Interviewer: The target is a CENP-V/GFA domain-containing protein from Dothideales: MAKGSCLCGDVKFEYQGEPAAKAACHCLPCRKTSGTTNSYNLMIPTDKYKILSGSLRTFTRKGDSGKDVTYNYCQNCPTVLFVQVEAMPGINIVKMGTLDDEDAYEGLGKPGMEIYTKNRPSWCDPIPGAKQKESS

The starting binder is a nanobody, numbered sequentially along its chain: QVQLQESGGGLVQPGGSLRLSCAASGTPDSIDFLGWYRQAPGKERELVASIQRDGTTYYAESVEGRFTISRDNVKNTLYLQMNSLKPEDTAMYYCRDYFDFSWGQGTQVTVSS

A model of the two together, with the target as the first chain:
Amino acid sequence: MAKGSCLCGDVKFEYQGEPAAKAACHCLPCRKTSGTTNSYNLMIPTDKYKILSGSLRTFTRKGDSGKDVTYNYCQNCPTVLFVQVEAMPGINIVKMGTLDDEDAYEGLGKPGMEIYTKNRPSWCDPIPGAKQKESS
Amino acid sequence: QVQLQESGGGLVQPGGSLRLSCAASGTPDSIDFLGWYRQAPGKERELVASIQRDGTTYYAESVEGRFTISRDNVKNTLYLQMNSLKPEDTAMYYCRDYFDFSWGQGTQVTVSS
């Protein structure tokens, strides 16, 4: 079980079990929402994820596939908690940085996949051992 | 481009068993199995089971204890063993890799007396 929250603490969540997958995404939308070169994502089955408290707002855009991408973010602060994509039903894409445990990154280990690597800057090294996809 | 081929469906009586297979082909770098989805008539697709390369699994509550997902990394094949089948398991079953936005033909599972 893992717990997380937004920057202001208003939204709190938890999920059960291990992530179904872990991926880094270098697409432009992920750069904009994270404020860095990529985002680190945990694929959590929706029925294993729950909001414990707080209020979320949503923003929906079309992804490259033409399917909806819906961002779930805190109504009070800029934190995106998770994303749902119509192309991957039944999965909450949880932003790894929203986990509260300071040691969570070590416990989860590195992502097994990087996508949109065509956008990775030359000064960023690939994650060792991760599968590399130029787009999604 | 990843190409996935589902097989192993069929007509079975309640309480019966089936084993689904998903053979993957295409560029090696684009192949990493997510798992199995199903779609019953008039319903949306739902995630049934997933498996990571390290063997970590997820099962939908409706199938837990009855279905077993597995993968063979040498044959690049994903399996779904379905035991104690019920009429509500009737659906078209699809396998997926990560971030593949197209659906294949699937394999039909029909559970009826």

Designer: Every structure and binding outcome here is a computer prediction, not a measurement.

Interviewer: The first candidate has D29Y and Y58E. Binder D29, in CDR1, grazes target K131. Binder Y58, in CDR2, rests against target P45, D47 and K48 and hydrogen-bonds to D47. Does affinity go up or down?

Designer: Down, in the prediction, with no reliable pose. Putting an acid beside target D47 may be the cost, but the edits aren't separated.

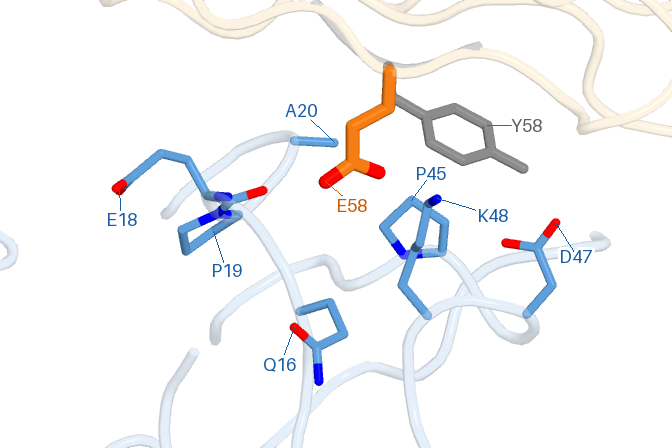
Y58E laid onto the earlier pose near target P45, D47 and K48, with the old side chain gray, the new orange and target residues blue. Dashes in these pictures mark polar contacts in a single prediction; the text goes by what most predictions agree on, which may be fewer bonds.

Interviewer: Back on the starting design, take D29E and Q52N. Binder Q52, in CDR2, contacts target A20 and hydrogen-bonds to the P19 backbone. True or false: these favor binding.

Designer: True, as modelled, and this becomes the working design. E29 only brushes target K131, and N52 skims target P19 and A20, so the contacts don't explain the gain.

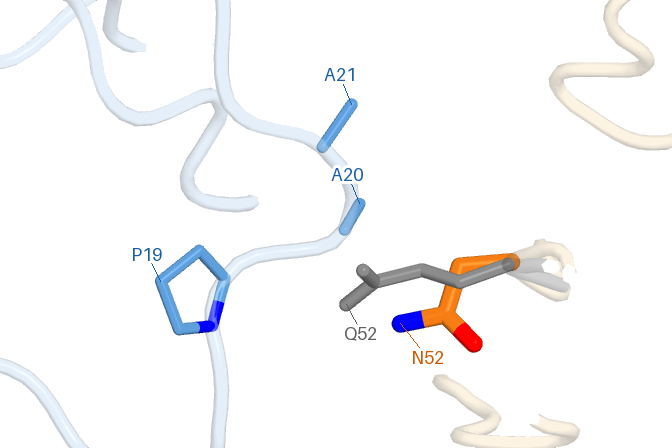
Q52N beside target P19, A20 and A21.

Interviewer: Binder R53, in CDR2, sits near the like-charged target K131, Y58 holds its patch, and F101, in CDR3, touches target A87. Is binding lower or higher after R53W, Y58K and F101W?

Designer: Predicted binding is far lower, and no dependable pose emerges. Losing the Y58 contacts could contribute, though any of the edits might be responsible.

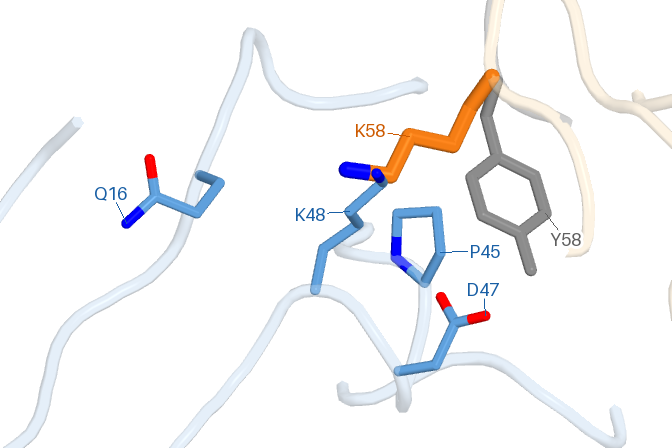
Y58K laid onto the earlier pose near target P45, D47 and K48.

Interviewer: Binder F99, in CDR3, lies against target M113 and I115. Assess whether F99L damages binding.

Designer: It doesn't; computed binding is stable, and F99 stays. Leucine keeps only target I115, and binder Y98 loses its hydrogen bond to the target A20 backbone. A smaller hydrophobic residue apparently suffices in this setting.

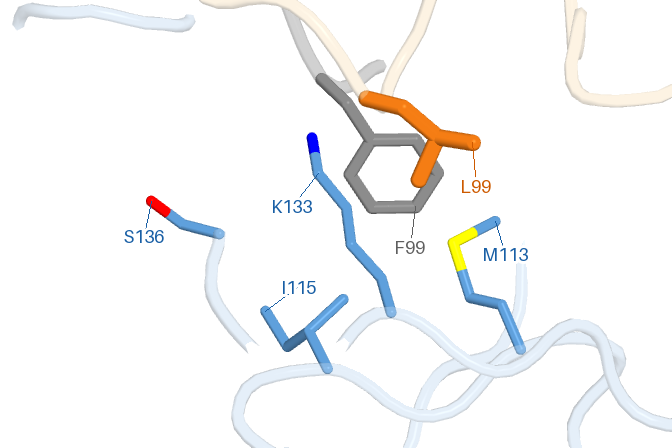
F99L near target M113 and I115.

Interviewer: Binder E29 hardly reaches target K131. What is your verdict on E29A: help, hindrance or neither?

Designer: A predicted hindrance, leaving no trustworthy pose. The acid may offer a longer-range attraction to that lysine, which alanine cannot supply.

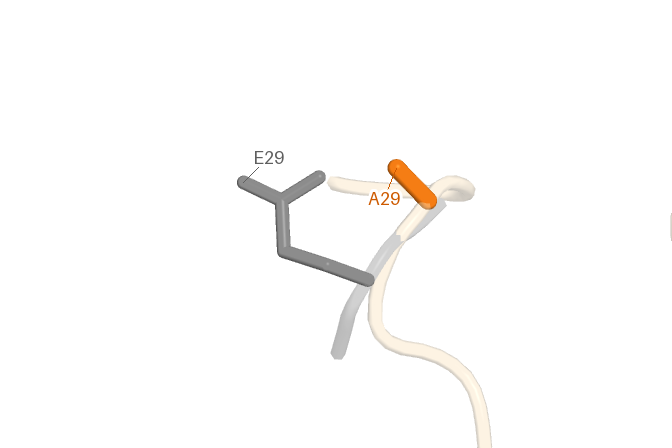
E29A, with no target residue close enough to draw.

Interviewer: Binder T56, in CDR2, contacts target E18, while Y58 still hydrogen-bonds to target D47. Which way do T56Q and Y58F push affinity?

Designer: Down, by the prediction, with the pose uncertain. Phenylalanine keeps the ring but lacks the hydroxyl, so that hydrogen bond may matter, although T56Q could share the blame.

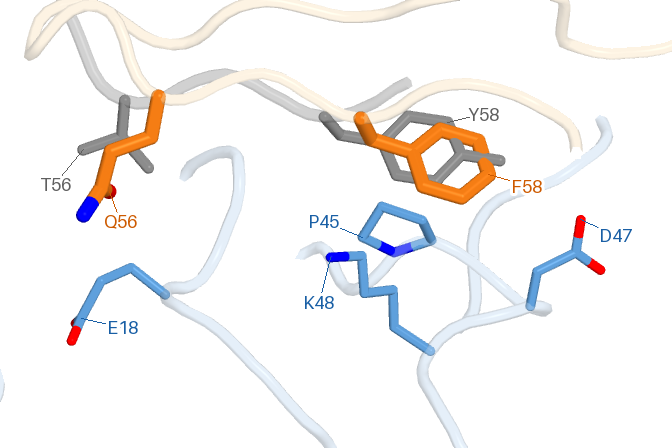
Y58F and T56Q near target E18, P45, D47 and K48.

Interviewer: Binder N52 only skims target P19 and A20. True or false: N52T favors binding.

Designer: False; it is expected to disfavor binding strongly, and no convincing pose forms. Such light contacts don't explain that. Perhaps threonine's branching next to the backbone disturbs CDR2.

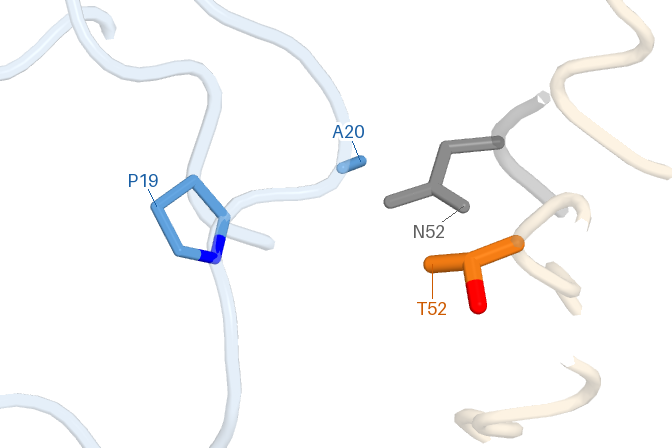
N52T beside target P19 and A20.

Interviewer: Binder D32, in CDR1, leans on target M113. Is binding lower or higher with D32E?

Designer: Much higher in the prediction, so the edit is kept. E32 retains that contact and forms a salt bridge with target K131, probably because the extra methylene brings its charge within reach. Binder L47 also regains target I91, and binder Y98 regains target M113.

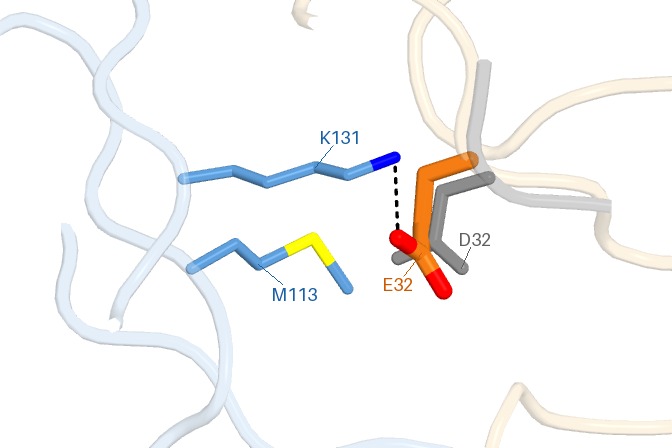
D32E beside target M113 and K131.

Interviewer: Binder F33, in CDR1, has no steady target contact. In CDR3, Y98 touches target A21, M43, M88 and M113, and F101 touches target S65, A87 and S136. Do F33L, Y98I and F101K damage binding?

Designer: They don't; modelled binding improves, and all three carry forward. The pose shifts: L33 meets target A20 and A21, I98 keeps target M88, and K101 touches target S65 and hydrogen-bonds to S136. Binder N52 gains a hydrogen bond to the target A20 backbone, while E32 loses its salt bridge. Shedding bulky rings may let the loops settle differently, but no single edit can take credit.

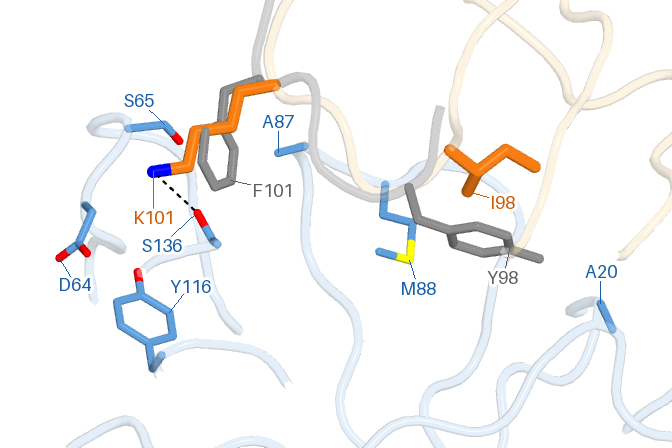
Y98I and F101K near target S65, A87, M88 and S136.

Interviewer: Binder T56 now just grazes target E18 and P19. Is T56V a help, a hindrance or neither?

Designer: Neither, really, as computed, so T56 stays. Valine rests against target E18. The two side chains have similar shapes, and the hydroxyl seems dispensable.

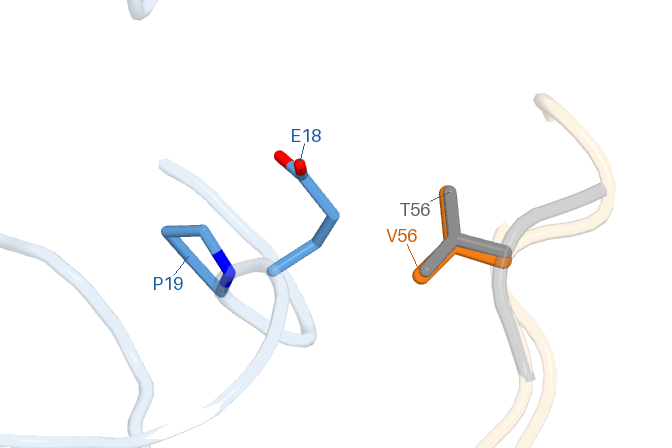
T56V beside target E18 and P19.

Interviewer: Binder E32 contacts target G112 and M113, and F99 nestles among target A21, A23, M43, M88 and M113. Do E32D and F99I move affinity up or down?

Designer: Predicted affinity goes down. D32 merely brushes target A21 and M113, while I99 keeps the methionines but loses the alanines. Both are shorter, so lost reach at either position could explain it.

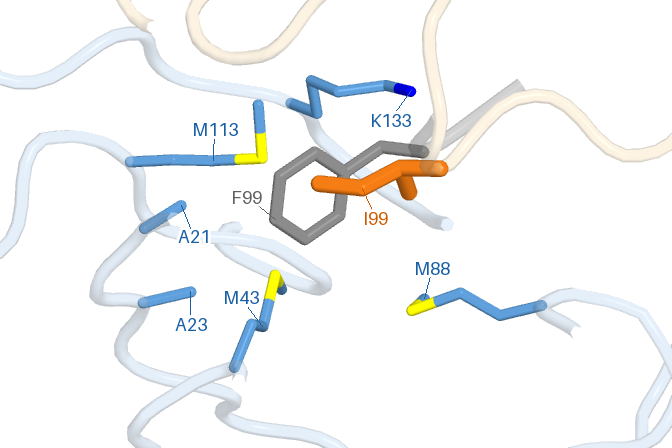
F99I among target A21, A23, M43, M88 and M113.

Interviewer: Binder R53 hydrogen-bonds to the target backbone at G112 and G129, as binder R96, in CDR3, does at A87. True or false: R53Y with R96K favors binding over the working design.

Designer: True, the prediction says, and both are adopted. Y53 lies against target K131, K96 keeps the backbone bond, and binder E32 recovers its salt bridge. Removing a positive charge near K131 plausibly helps, though R96K may contribute.

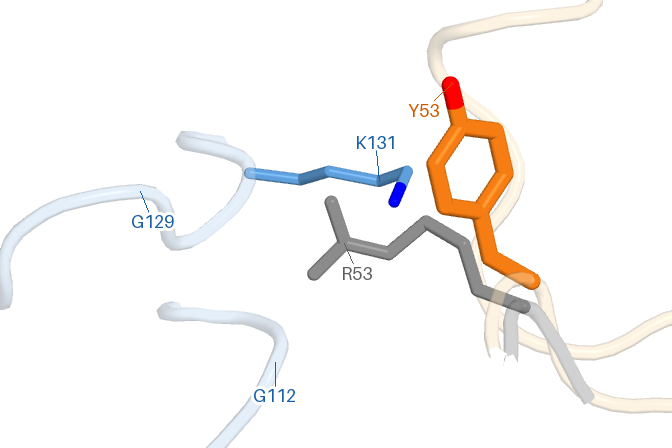
R53Y near target G112, G129 and K131.

Interviewer: Binder E29 still grazes target K131, and Y58 holds target P45, D47 and K48. Assess whether E29W and Y58V harm binding.

Designer: They do; predicted binding suffers. W29 finds no lasting contact. V58 touches target A20 and P45 but loses D47 and K48, which instead hydrogen-bond to the binder backbone at E61 and Y59. Losing the acid, the tyrosine or both probably outweighs those gains.

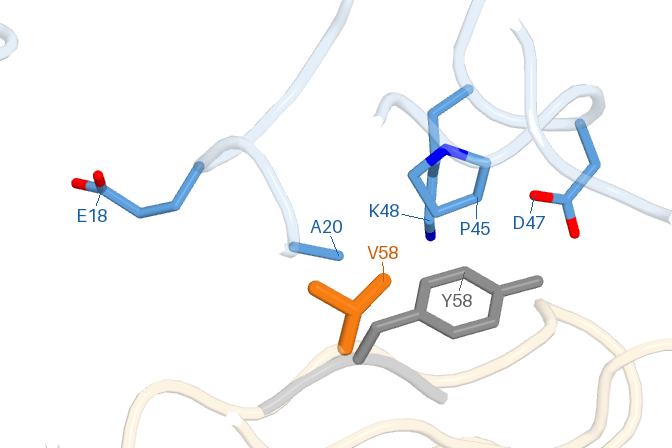
Y58V near target A20, P45, D47 and K48.

Interviewer: Binder Y53 rests on target K131. Your verdict on Y53S: help, hindrance or neither?

Designer: Neither, as modelled, so Y53 remains. Serine scarcely reaches K131. The binder loses the E32 salt bridge and the K96 hydrogen bond, but E32 now lies against K131 and the E29 backbone bonds to it, perhaps compensating. The ring appears optional.

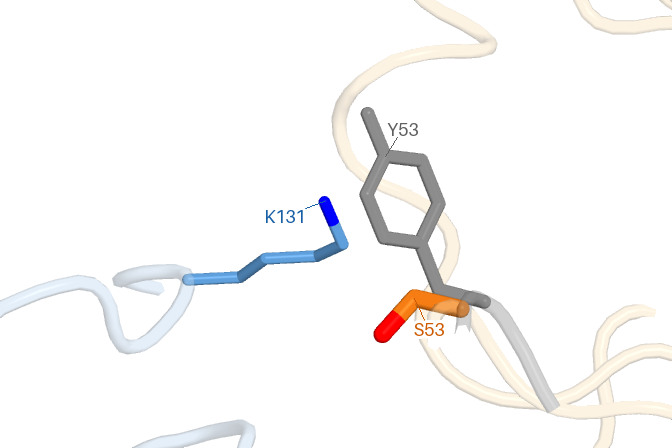
Y53S beside target K131.

Interviewer: Binder K101 touches target S65. Is binding lower or higher after K101N?

Designer: Neither; the prediction is essentially the same, and K101 stays. Asparagine keeps that contact, suggesting the positive charge adds little.

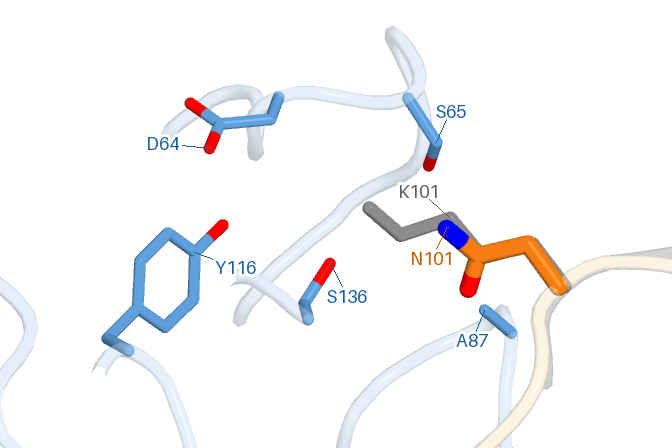
K101N near target D64, S65 and S136.

Interviewer: Which design comes out best overall?

Designer: The one carrying D29E, D32E, F33L, Q52N, R53Y, R96K, Y98I and F101K. It has a confidently modelled interface and is predicted to bind far better than the start.

Its sequence is: QVQLQESGGGLVQPGGSLRLSCAASGTPESIELLGWYRQAPGKERELVASINYDGTTYYAESVEGRFTISRDNVKNTLYLQMNSLKPEDTAMYYCKDIFDKSWGQGTQVTVSS

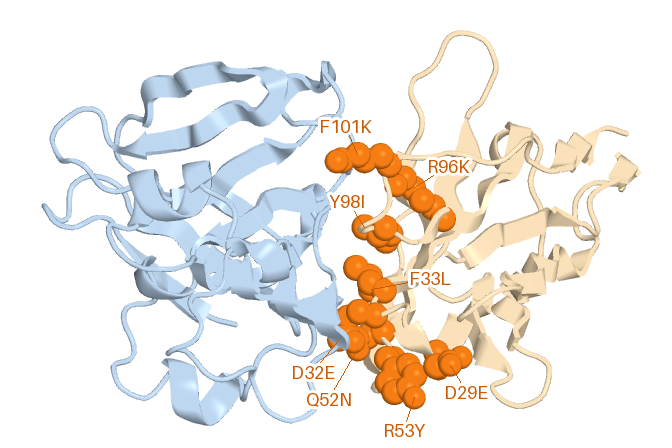
The whole final complex, target pale blue and binder pale orange, with side chains that differ from the start as orange spheres.

Interviewer: What does this target want from a binder?

Designer: The predictions favor acidic residues near target K131: glutamate at binder position 32, the clearest single gain, and an acid at 29. The salt bridge itself comes and goes without always tracking the outcome. Position 53 accepts uncharged tyrosine or serine.

They also favor a hydrophobic center, with binder F99 among the target's methionines and alanines, I98 on target M88, and L33 on target A20 and A21. From the binder framework, Y37 and W103 cover target P89, and L47 meets target I91. Binder Y58 supplies a ring and a hydrogen bond at target D47, while N52 and K96 bond to the target backbone. Positions 56 and 101 allow some variation.

The predictions argue against threonine at 52, alanine at 29, and shortening 32 and 99 together. Replacing Y58 also looks risky: every candidate that does so fares worse, though each carries other edits too.